Design review of a minibinder for a Spirochaetota ABM domain-containing protein

The target is an ABM domain-containing protein from Spirochaetota, possibly a single domain of it, with the sequence: MYVIIVDIIVKDGFEDRYRDAVMIHARTCLSLEESCLRFDVLQAPGDARRFTLCEAYPDEATFMNVHRKTAHFERYLETTTAWVQSKDARTFTRLYPED

The starting minibinder is: NSKEIFEGLSSEEKKEFREILEEIKNILSEKLNELRARIKELRREGLKSGEAREELREAKEEVQELEEIYVVVFNMIYDLQ

Co-folded model of the target and the binder:
Amino acid sequence: MYVIIVDIIVKDGFEDRYRDAVMIHARTCLSLEESCLRFDVLQAPGDARRFTLCEAYPDEATFMNVHRKTAHFERYLETTTAWVQSKDARTFTRLYPED
Amino acid sequence: NSKEIFEGLSSEEKKEFREILEEIKNILSEKLNELRARIKELRREGLKSGEAREELREAKEEVQELEEIYVVVFNMIYDLQ
Repeated sequence: MYVIIVDIIVKDGFEDRYRDAVMIHARTCLSLEESCLRFDVLQAPGDARRFTLCEAYPDEATFMNVHRKTAHFERYLETTTAWVQSKDARTFTRLYPED
Repeated sequence: NSKEIFEGLSSEEKKEFREILEEIKNILSEKLNELRARIKELRREGLKSGEAREELREAKEEVQELEEIYVVVFNMIYDLQ
């Protein structure tokens, strides 16, 4: 299983609208993509600008060629990119729990 | 471009339009939640018939269409602030 953790800091004043946009995006991914196995949206309890997304897909090819090619992913990026101060993505093979 | 249209509105007109857009957003959100719940139910049931598979396809298409509209409405509310 291919796991992606995205740490995001939004620009001041965009916290609520980013939260709303990414919540819609997560729900859409889970509904439309059979291969979107997990999409957690986390917000740091002491910093409203800081979000962490935890996503899971069967493999990297599915993430790159299916998830990143969806109309809703493109719409999410178009909507939110200007609100983001920094973004850091880390990728993992999940060792446990097993597939 | 919606921002340019809104620049000609009075404060009261903006408030009224924002309230209408918020209501539309809430209606879309409720319908999207219903469709998403139905999609989850269809998958849990195993998609055992052609009718179930067709219903899933139709529900997913409707989610895609309504999500696009929802994002437009969401952005318009932002442009009115």

The structures here are computed rather than measured, so every effect on binding is a prediction.

Round 1 makes the edit V71S in the starting design, which serves as the current lead, and the modelled interaction gets much weaker. V71 sits on the binder's third helix and rests against the target's R75. With serine there, the model finds no reliable placement for the binder. Losing nonpolar cover for the arginine's long stem may be the cost in this setting. The edit is dropped.

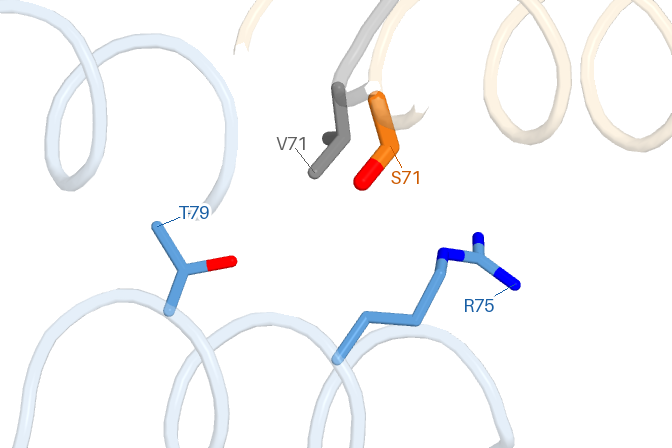
V71S is shown near the target's R75 and T79, with the old side chain gray, the new one orange and the target's residues blue. These views use one predicted model apiece and draw its polar contacts as dashes; a bond that most other predictions lack is treated as absent in the text.

Round 2 combines K60M and F74D, and comes out far behind in the prediction. Both sites are on the third helix, where K60 lies against the target's L32 and forms a salt bridge with its E34, and F74 fills a patch made by the target's R17, D20, A21 and W83. Methionine gives up the charge pairing, and aspartate brings an acid near D20. Either could explain why the complex no longer settles.

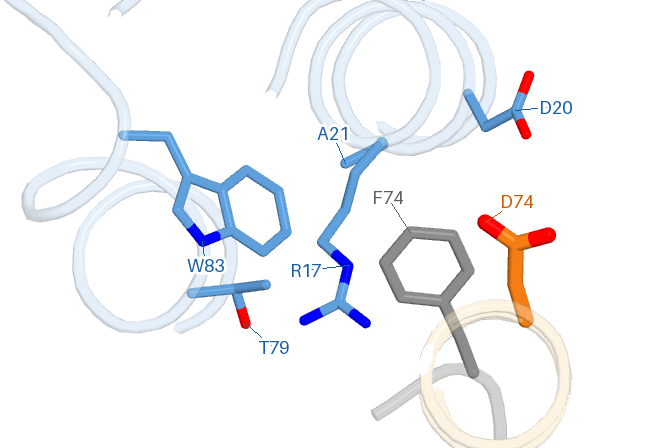
F74D is shown with the target's R17, D20, A21, T79 and W83.

Round 3 tries I39Y, R43Y, E67N and N75R, leaving a binder far less likely to bind, by the model. In the current lead, R43 on the second helix hydrogen-bonds to the backbone of the target's L30 and S31 and pairs with its E34. The binder's E67 lies over the target's I24 and T28 and pairs with its R75. The binder's I39 and N75 only graze the target's S31 and T79, respectively. Both salt bridges lose their charged binder partner, a plausible cause, but no dependable structure emerges to apportion blame.

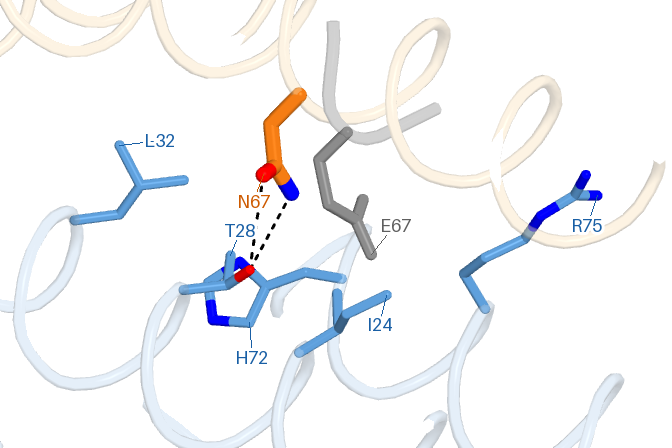
E67N is shown with the target's I24, T28, L32, H72 and R75.

Round 4 makes F74Y alone, which is computed to be strongly unfavorable. Tyrosine keeps the ring that lies among the target's R17, D20, A21 and W83 and adds only a hydroxyl, yet the binder loses its defined position. There may be no room for the extra group while a ring occupies that patch.

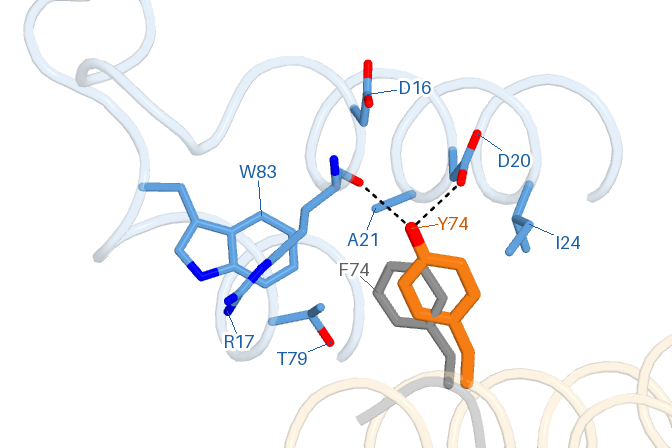
F74Y is shown with the target's D16, R17, D20, A21, I24, T79 and W83.

In round 5, E67M weakens the modelled interaction sharply. Methionine could in principle cover the target's I24 and T28 as glutamate does, but it cannot form the salt bridge to the target's R75. The model cannot place this variant with confidence, which suggests that the negative charge matters at binder position 67.

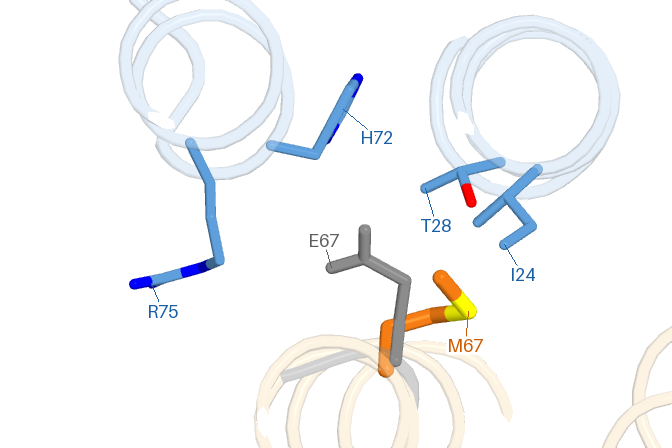
E67M is shown with the target's I24, T28, H72 and R75.

Round 6 brings together R36L, R43K, E67D and Y70N, and comes out behind in the prediction, though it still yields a defined complex. On the second helix, L36 stays against the target's R27, removing the like-charge pairing that R36 has there, but gives up a hydrogen bond to T28 and contact with S31. K43 keeps the bridge to the target's E34 and the bond to the S31 backbone, but not the one to L30. D67 still pairs with the target's R75 while withdrawing from I24 and T28, and N70 loses the tyrosine's hold on I24.

Elsewhere, the binder's L32 reaches the target's I24 and its N33 bonds to the target's R27. Its F74 shifts from the target's R17 and D20 toward T79, and its Y78 also leaves R17. The losses apparently outweigh the gains, and none of these edits is kept.

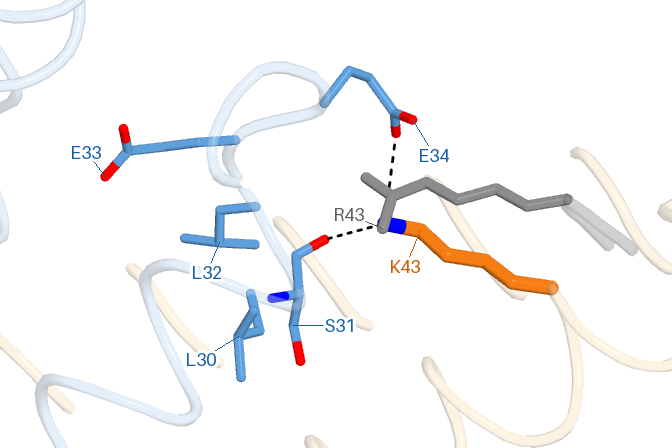
R43K is shown with the target's L30, S31, L32, E33 and E34.

Round 7 applies R43Y, L56W, E67D and E68Y, and the set is computed to be highly unfavorable. Tyrosine at 43 cannot replace the charge that pairs with the target's E34, and tryptophan adds bulk where L56 only brushes that residue. Beside the target's R75, one binder acid is shortened and the other, E68, becomes aromatic. No trustworthy complex results, so the individual costs are unknown.

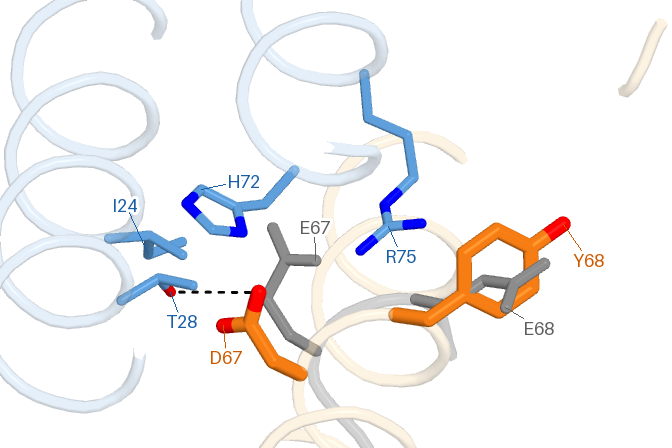
E67D and E68Y are shown with the target's I24, T28, H72 and R75.

With R43M and Y78R in round 8, the modelled interaction gets much weaker. Methionine can supply neither the backbone hydrogen bonds nor the bridge to the target's E34. Farther along the binder, Y78 leans on the target's R17, so arginine there would set one positive charge beside another. Both are reasonable explanations for the failure to dock consistently.

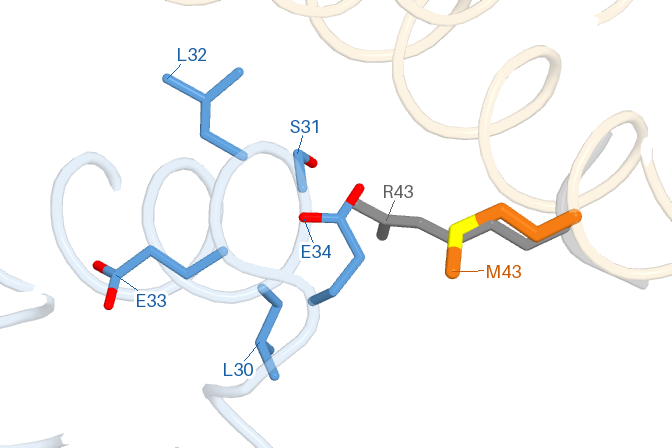
R43M, laid onto the earlier design's pose, is shown with the target's L30, S31, L32, E33 and E34.

Round 9 pairs Y70M with F74D, and the variant falls far behind in the prediction. The edits remove the ring that covers the target's I24 and the ring beside its A21 and W83, and the binding arrangement becomes uncertain. F74D is shared with round 2, which makes it a suspect, but neither round tests it alone.

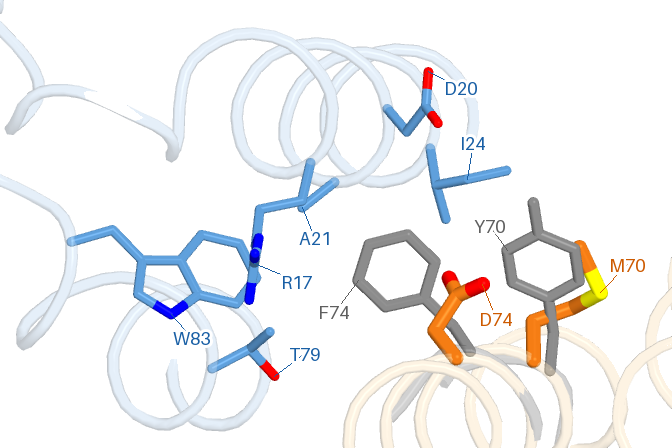
F74D and Y70M, laid onto the earlier design's pose, are shown with the target's R17, D20, A21, I24, T79 and W83.

Round 10 introduces R36A, R43F, E67L and E68D. By the model, this binder is much less likely to bind. Alanine is too short for R36's hydrogen bond to the target's T28, phenylalanine and leucine cannot pair with the target's E34 and R75, and aspartate shortens the other acid beside R75. No stable placement is found, which fits a surface that needs its charges matched.

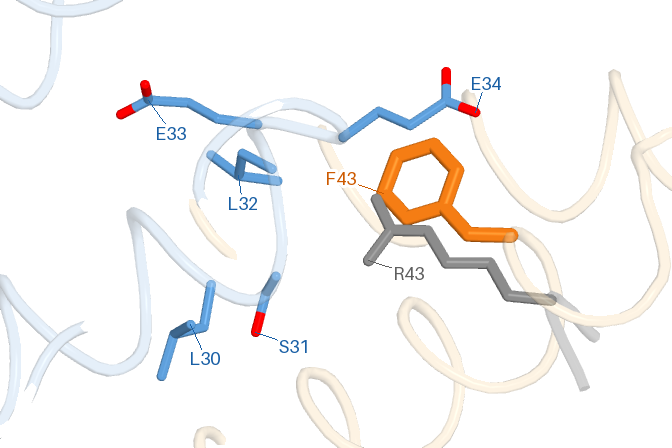
R43F is shown with the target's L30, S31, L32, E33 and E34.

Round 11 changes a single residue, Q64L, and the modelled interaction weakens greatly. Q64, on the third helix, makes only glancing contact with the target's L32, A71 and R75, yet leucine leaves the binder without a clear docking position. Such light contacts do not explain so large an effect. The starting design is still the current lead.

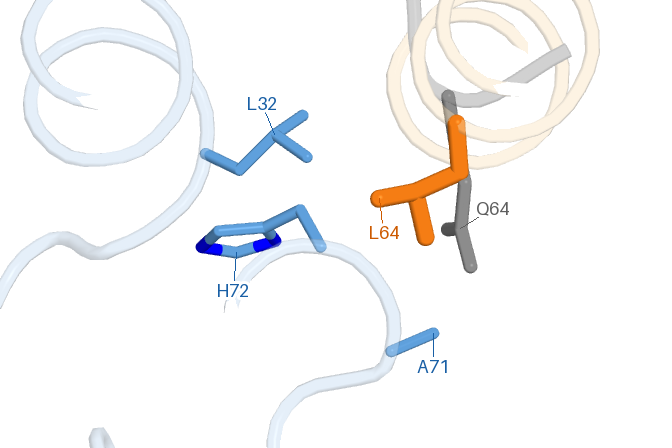
Q64L is shown with the target's L32, A71 and H72.

Round 12 makes R36Q and N75Q, and comes out ahead in the prediction. Q36 remains against the target's R27 without bringing a positive charge to it, although the hydrogen bond to T28 and the contact with S31 go. The binder's neighboring N33 now hydrogen-bonds to R27. On the third helix, the longer Q75 turns a marginal contact with the target's T79 into a hydrogen bond. Relief of repulsion and the added reach may both contribute, and both edits pass into the current lead.

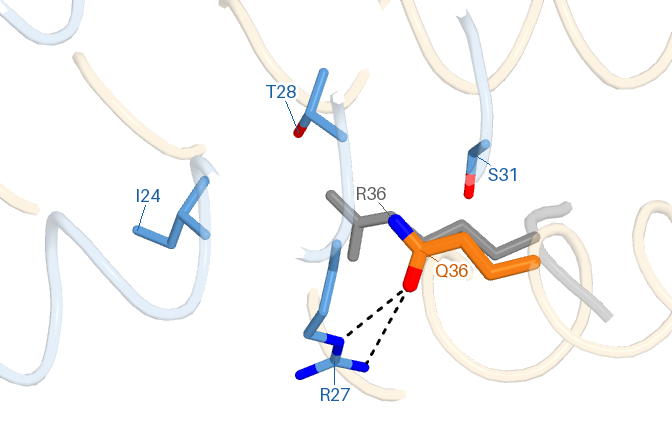
R36Q is shown with the target's I24, R27, T28 and S31.

Round 13 tests K60T with E68W, a pair computed to be very unfavorable. Threonine lacks both the length to lie along the target's L32 and the charge to pair with its E34. Tryptophan replaces an acid beside the target's R75 with a large ring system. The model settles on no structure, leaving open which edit does more harm.

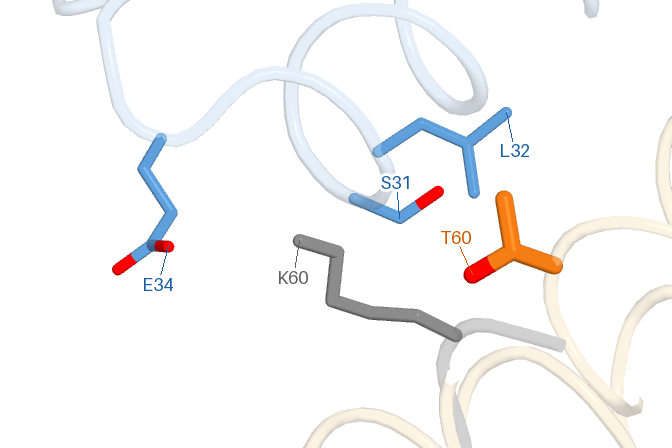
K60T is shown with the target's S31, L32 and E34.

Round 14 combines E67N, E68A, V71A and F74Y, and the modelled interaction becomes far weaker. The binder's E67, E68 and V71 all touch the target's R75, so these edits strip it of acidic partners and nonpolar cover together. F74Y, already costly alone in round 4, adds its hydroxyl near the target's D20 and W83. The complex again has no dependable arrangement.

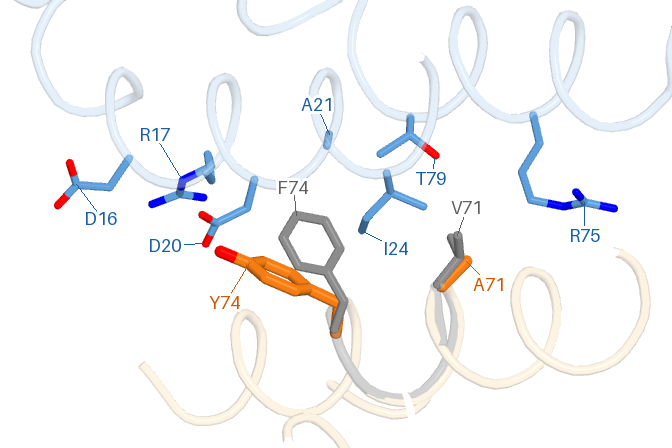
F74Y and V71A, laid onto the earlier design's pose, are shown with the target's D16, R17, D20, A21, I24, R75 and T79.

In round 15, Q36F makes the binder more likely to bind, by the model. Where glutamine meets only the target's R27, phenylalanine spreads across R27, T28 and S31. The binder's R43 also settles against S31, and its E67 against the target's H72. A broad, uncharged ring plausibly suits this spot because it covers the surface without repelling the arginine. As the only edit, F36 earns the credit and joins the current lead.

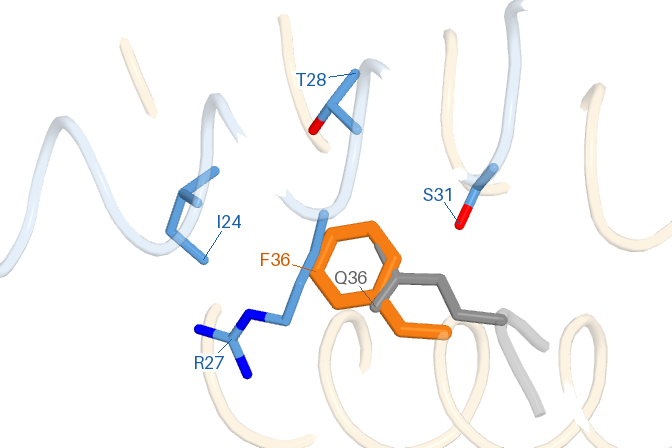
Q36F is shown with the target's I24, R27, T28 and S31.

Round 16 tries S29A and E67D, and the modelled interaction gets weaker. Binder position 29, on the second helix, goes from no regular contact to skimming the target's I24. D67 keeps the contact with the target's T28 and the bridge to its R75 but loses H72. The binder's L32 and F36 gain contact with the target's I24, and its Y78 with the target's F14. The shorter acid may fit less well in this setting, but the contacts do not clearly account for the decline. Neither edit is kept.

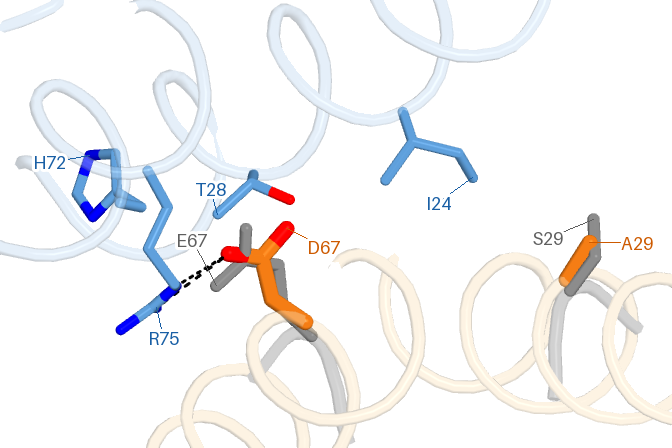
E67D and S29A are shown with the target's I24, T28, H72 and R75.

Round 17 applies Q64E, E67D, V71S and F74A, and comes out ahead in the prediction. E64 turns a faint contact into packing against the target's L32 and a new salt bridge to its R75. D67 keeps its own bridge to R75 and its contact with T28, and S71 still lies against R75. A74 vacates the phenylalanine's patch and only brushes the target's T79. The binder's L32 and F36 reach the target's I24, and its V63 reaches T28. Lost are the bridge from the binder's K25 to the target's D20, F36's contact with S31 and Y78's with R17.

All four edits enter the current lead, although V71S alone is very costly in round 1 and E67D appears in earlier losing sets. The added acid at 64 may compensate, or removing the ring at 74 may let the helix sit differently. No variant separates these possibilities.

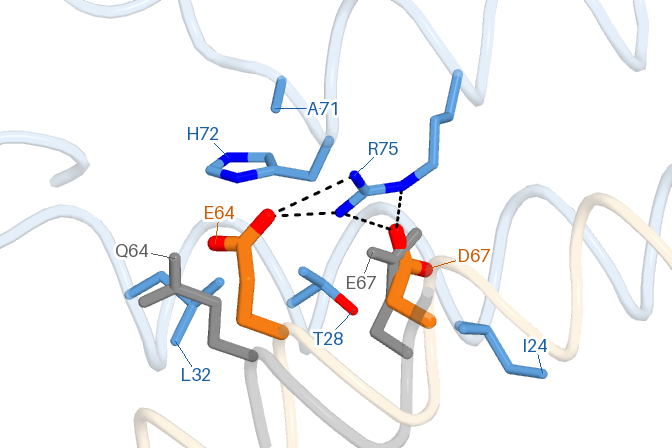
E67D and Q64E are shown with the target's I24, T28, L32, A71, H72 and R75.

Round 18 makes A74E, and the modelled interaction is about unchanged. Glutamate reaches the target's R17, T79 and W83 and forms a salt bridge with R17. The binder's E22 also pairs with R17, but its K25 brings a like charge close, and its V63 and D67 both leave the target's T28. Gains and losses appear to cancel, so A74 stays.

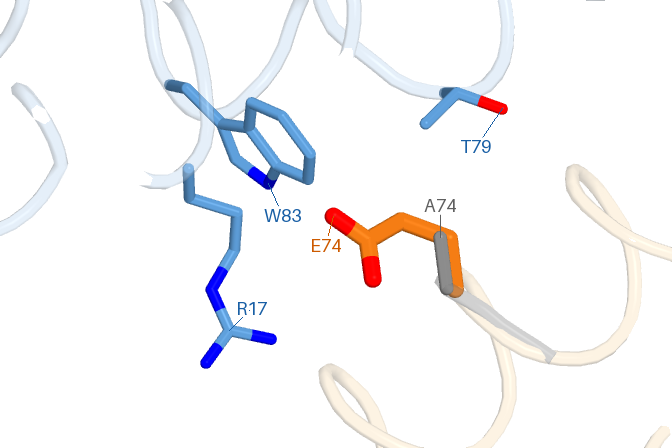
A74E is shown with the target's R17, T79 and W83.

Round 19 makes R43K, which comes out level in the prediction. Lysine preserves the hydrogen bonds to the backbone of the target's L30 and S31 and the bridge to its E34. Packing against S31 is lost, as is the contact between the binder's D67 and the target's T28. A long, positive hydrogen-bond donor seems to be enough here, and the current lead keeps R43.

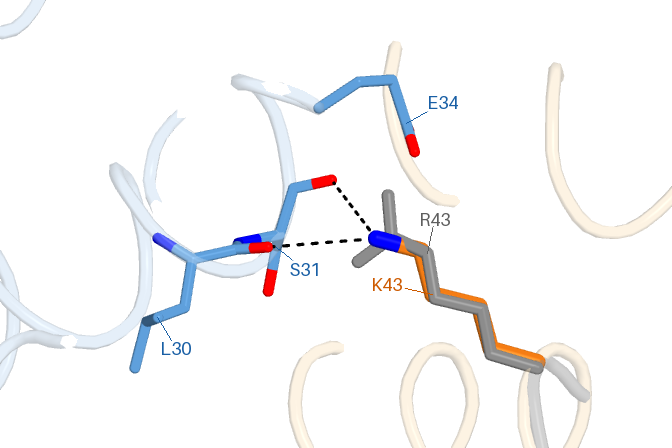
R43K is shown with the target's L30, S31 and E34.

The best design overall is the one from round 17. It differs from the start by R36F, Q64E, E67D, V71S, F74A and N75Q, comes out far ahead of it in the prediction, and has a confidently modelled interface. Its sequence is: NSKEIFEGLSSEEKKEFREILEEIKNILSEKLNELFARIKELRREGLKSGEAREELREAKEEVEELDEIYSVVAQMIYDLQ

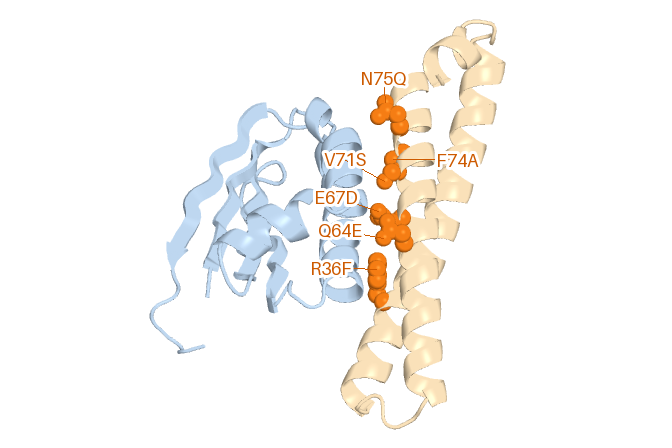
The whole final complex is shown with the target pale blue, the binder pale orange and the side chains that differ from the start as orange spheres.

The predictions favor a binder that matches the target's E34 and R75 with opposite charges and covers the surface between them. Toward E34, they favor arginine or lysine at binder position 43, which also bonds to the target's L30 and S31 backbone, and lysine at 60. Toward R75, they favor acids at 64 and 67, with E68 alongside. Every variant that removes the charge at 43, 60, 67 or 68 falls far behind, though only position 67 is tested that way alone.

Between these sites, the best-supported choice is phenylalanine at 36, lying over the target's I24, R27 and T28, with the binder's N33 bonding to R27. The binder's L32 and Y70 cover the target's I24, its I39 meets S31, and its V63 covers the target's T28 and L32. At the far end, the binder's Y78 rests on the target's F14, A82 and W83. Glutamine at 75 arrives in a favorable pair, but its bond to the target's T79 is not a feature of the final interface.

Positions 71 and 74 depend on their surroundings. Serine and alanine are supported there only together with E64 and D67, and in that setting glutamate at 74 makes no appreciable difference. The predictions argue against leucine at 64, methionine at 67, and tyrosine or serine as lone replacements for F74 or V71 in the starting design. More tentatively, they disfavor a positive charge facing the target's R27.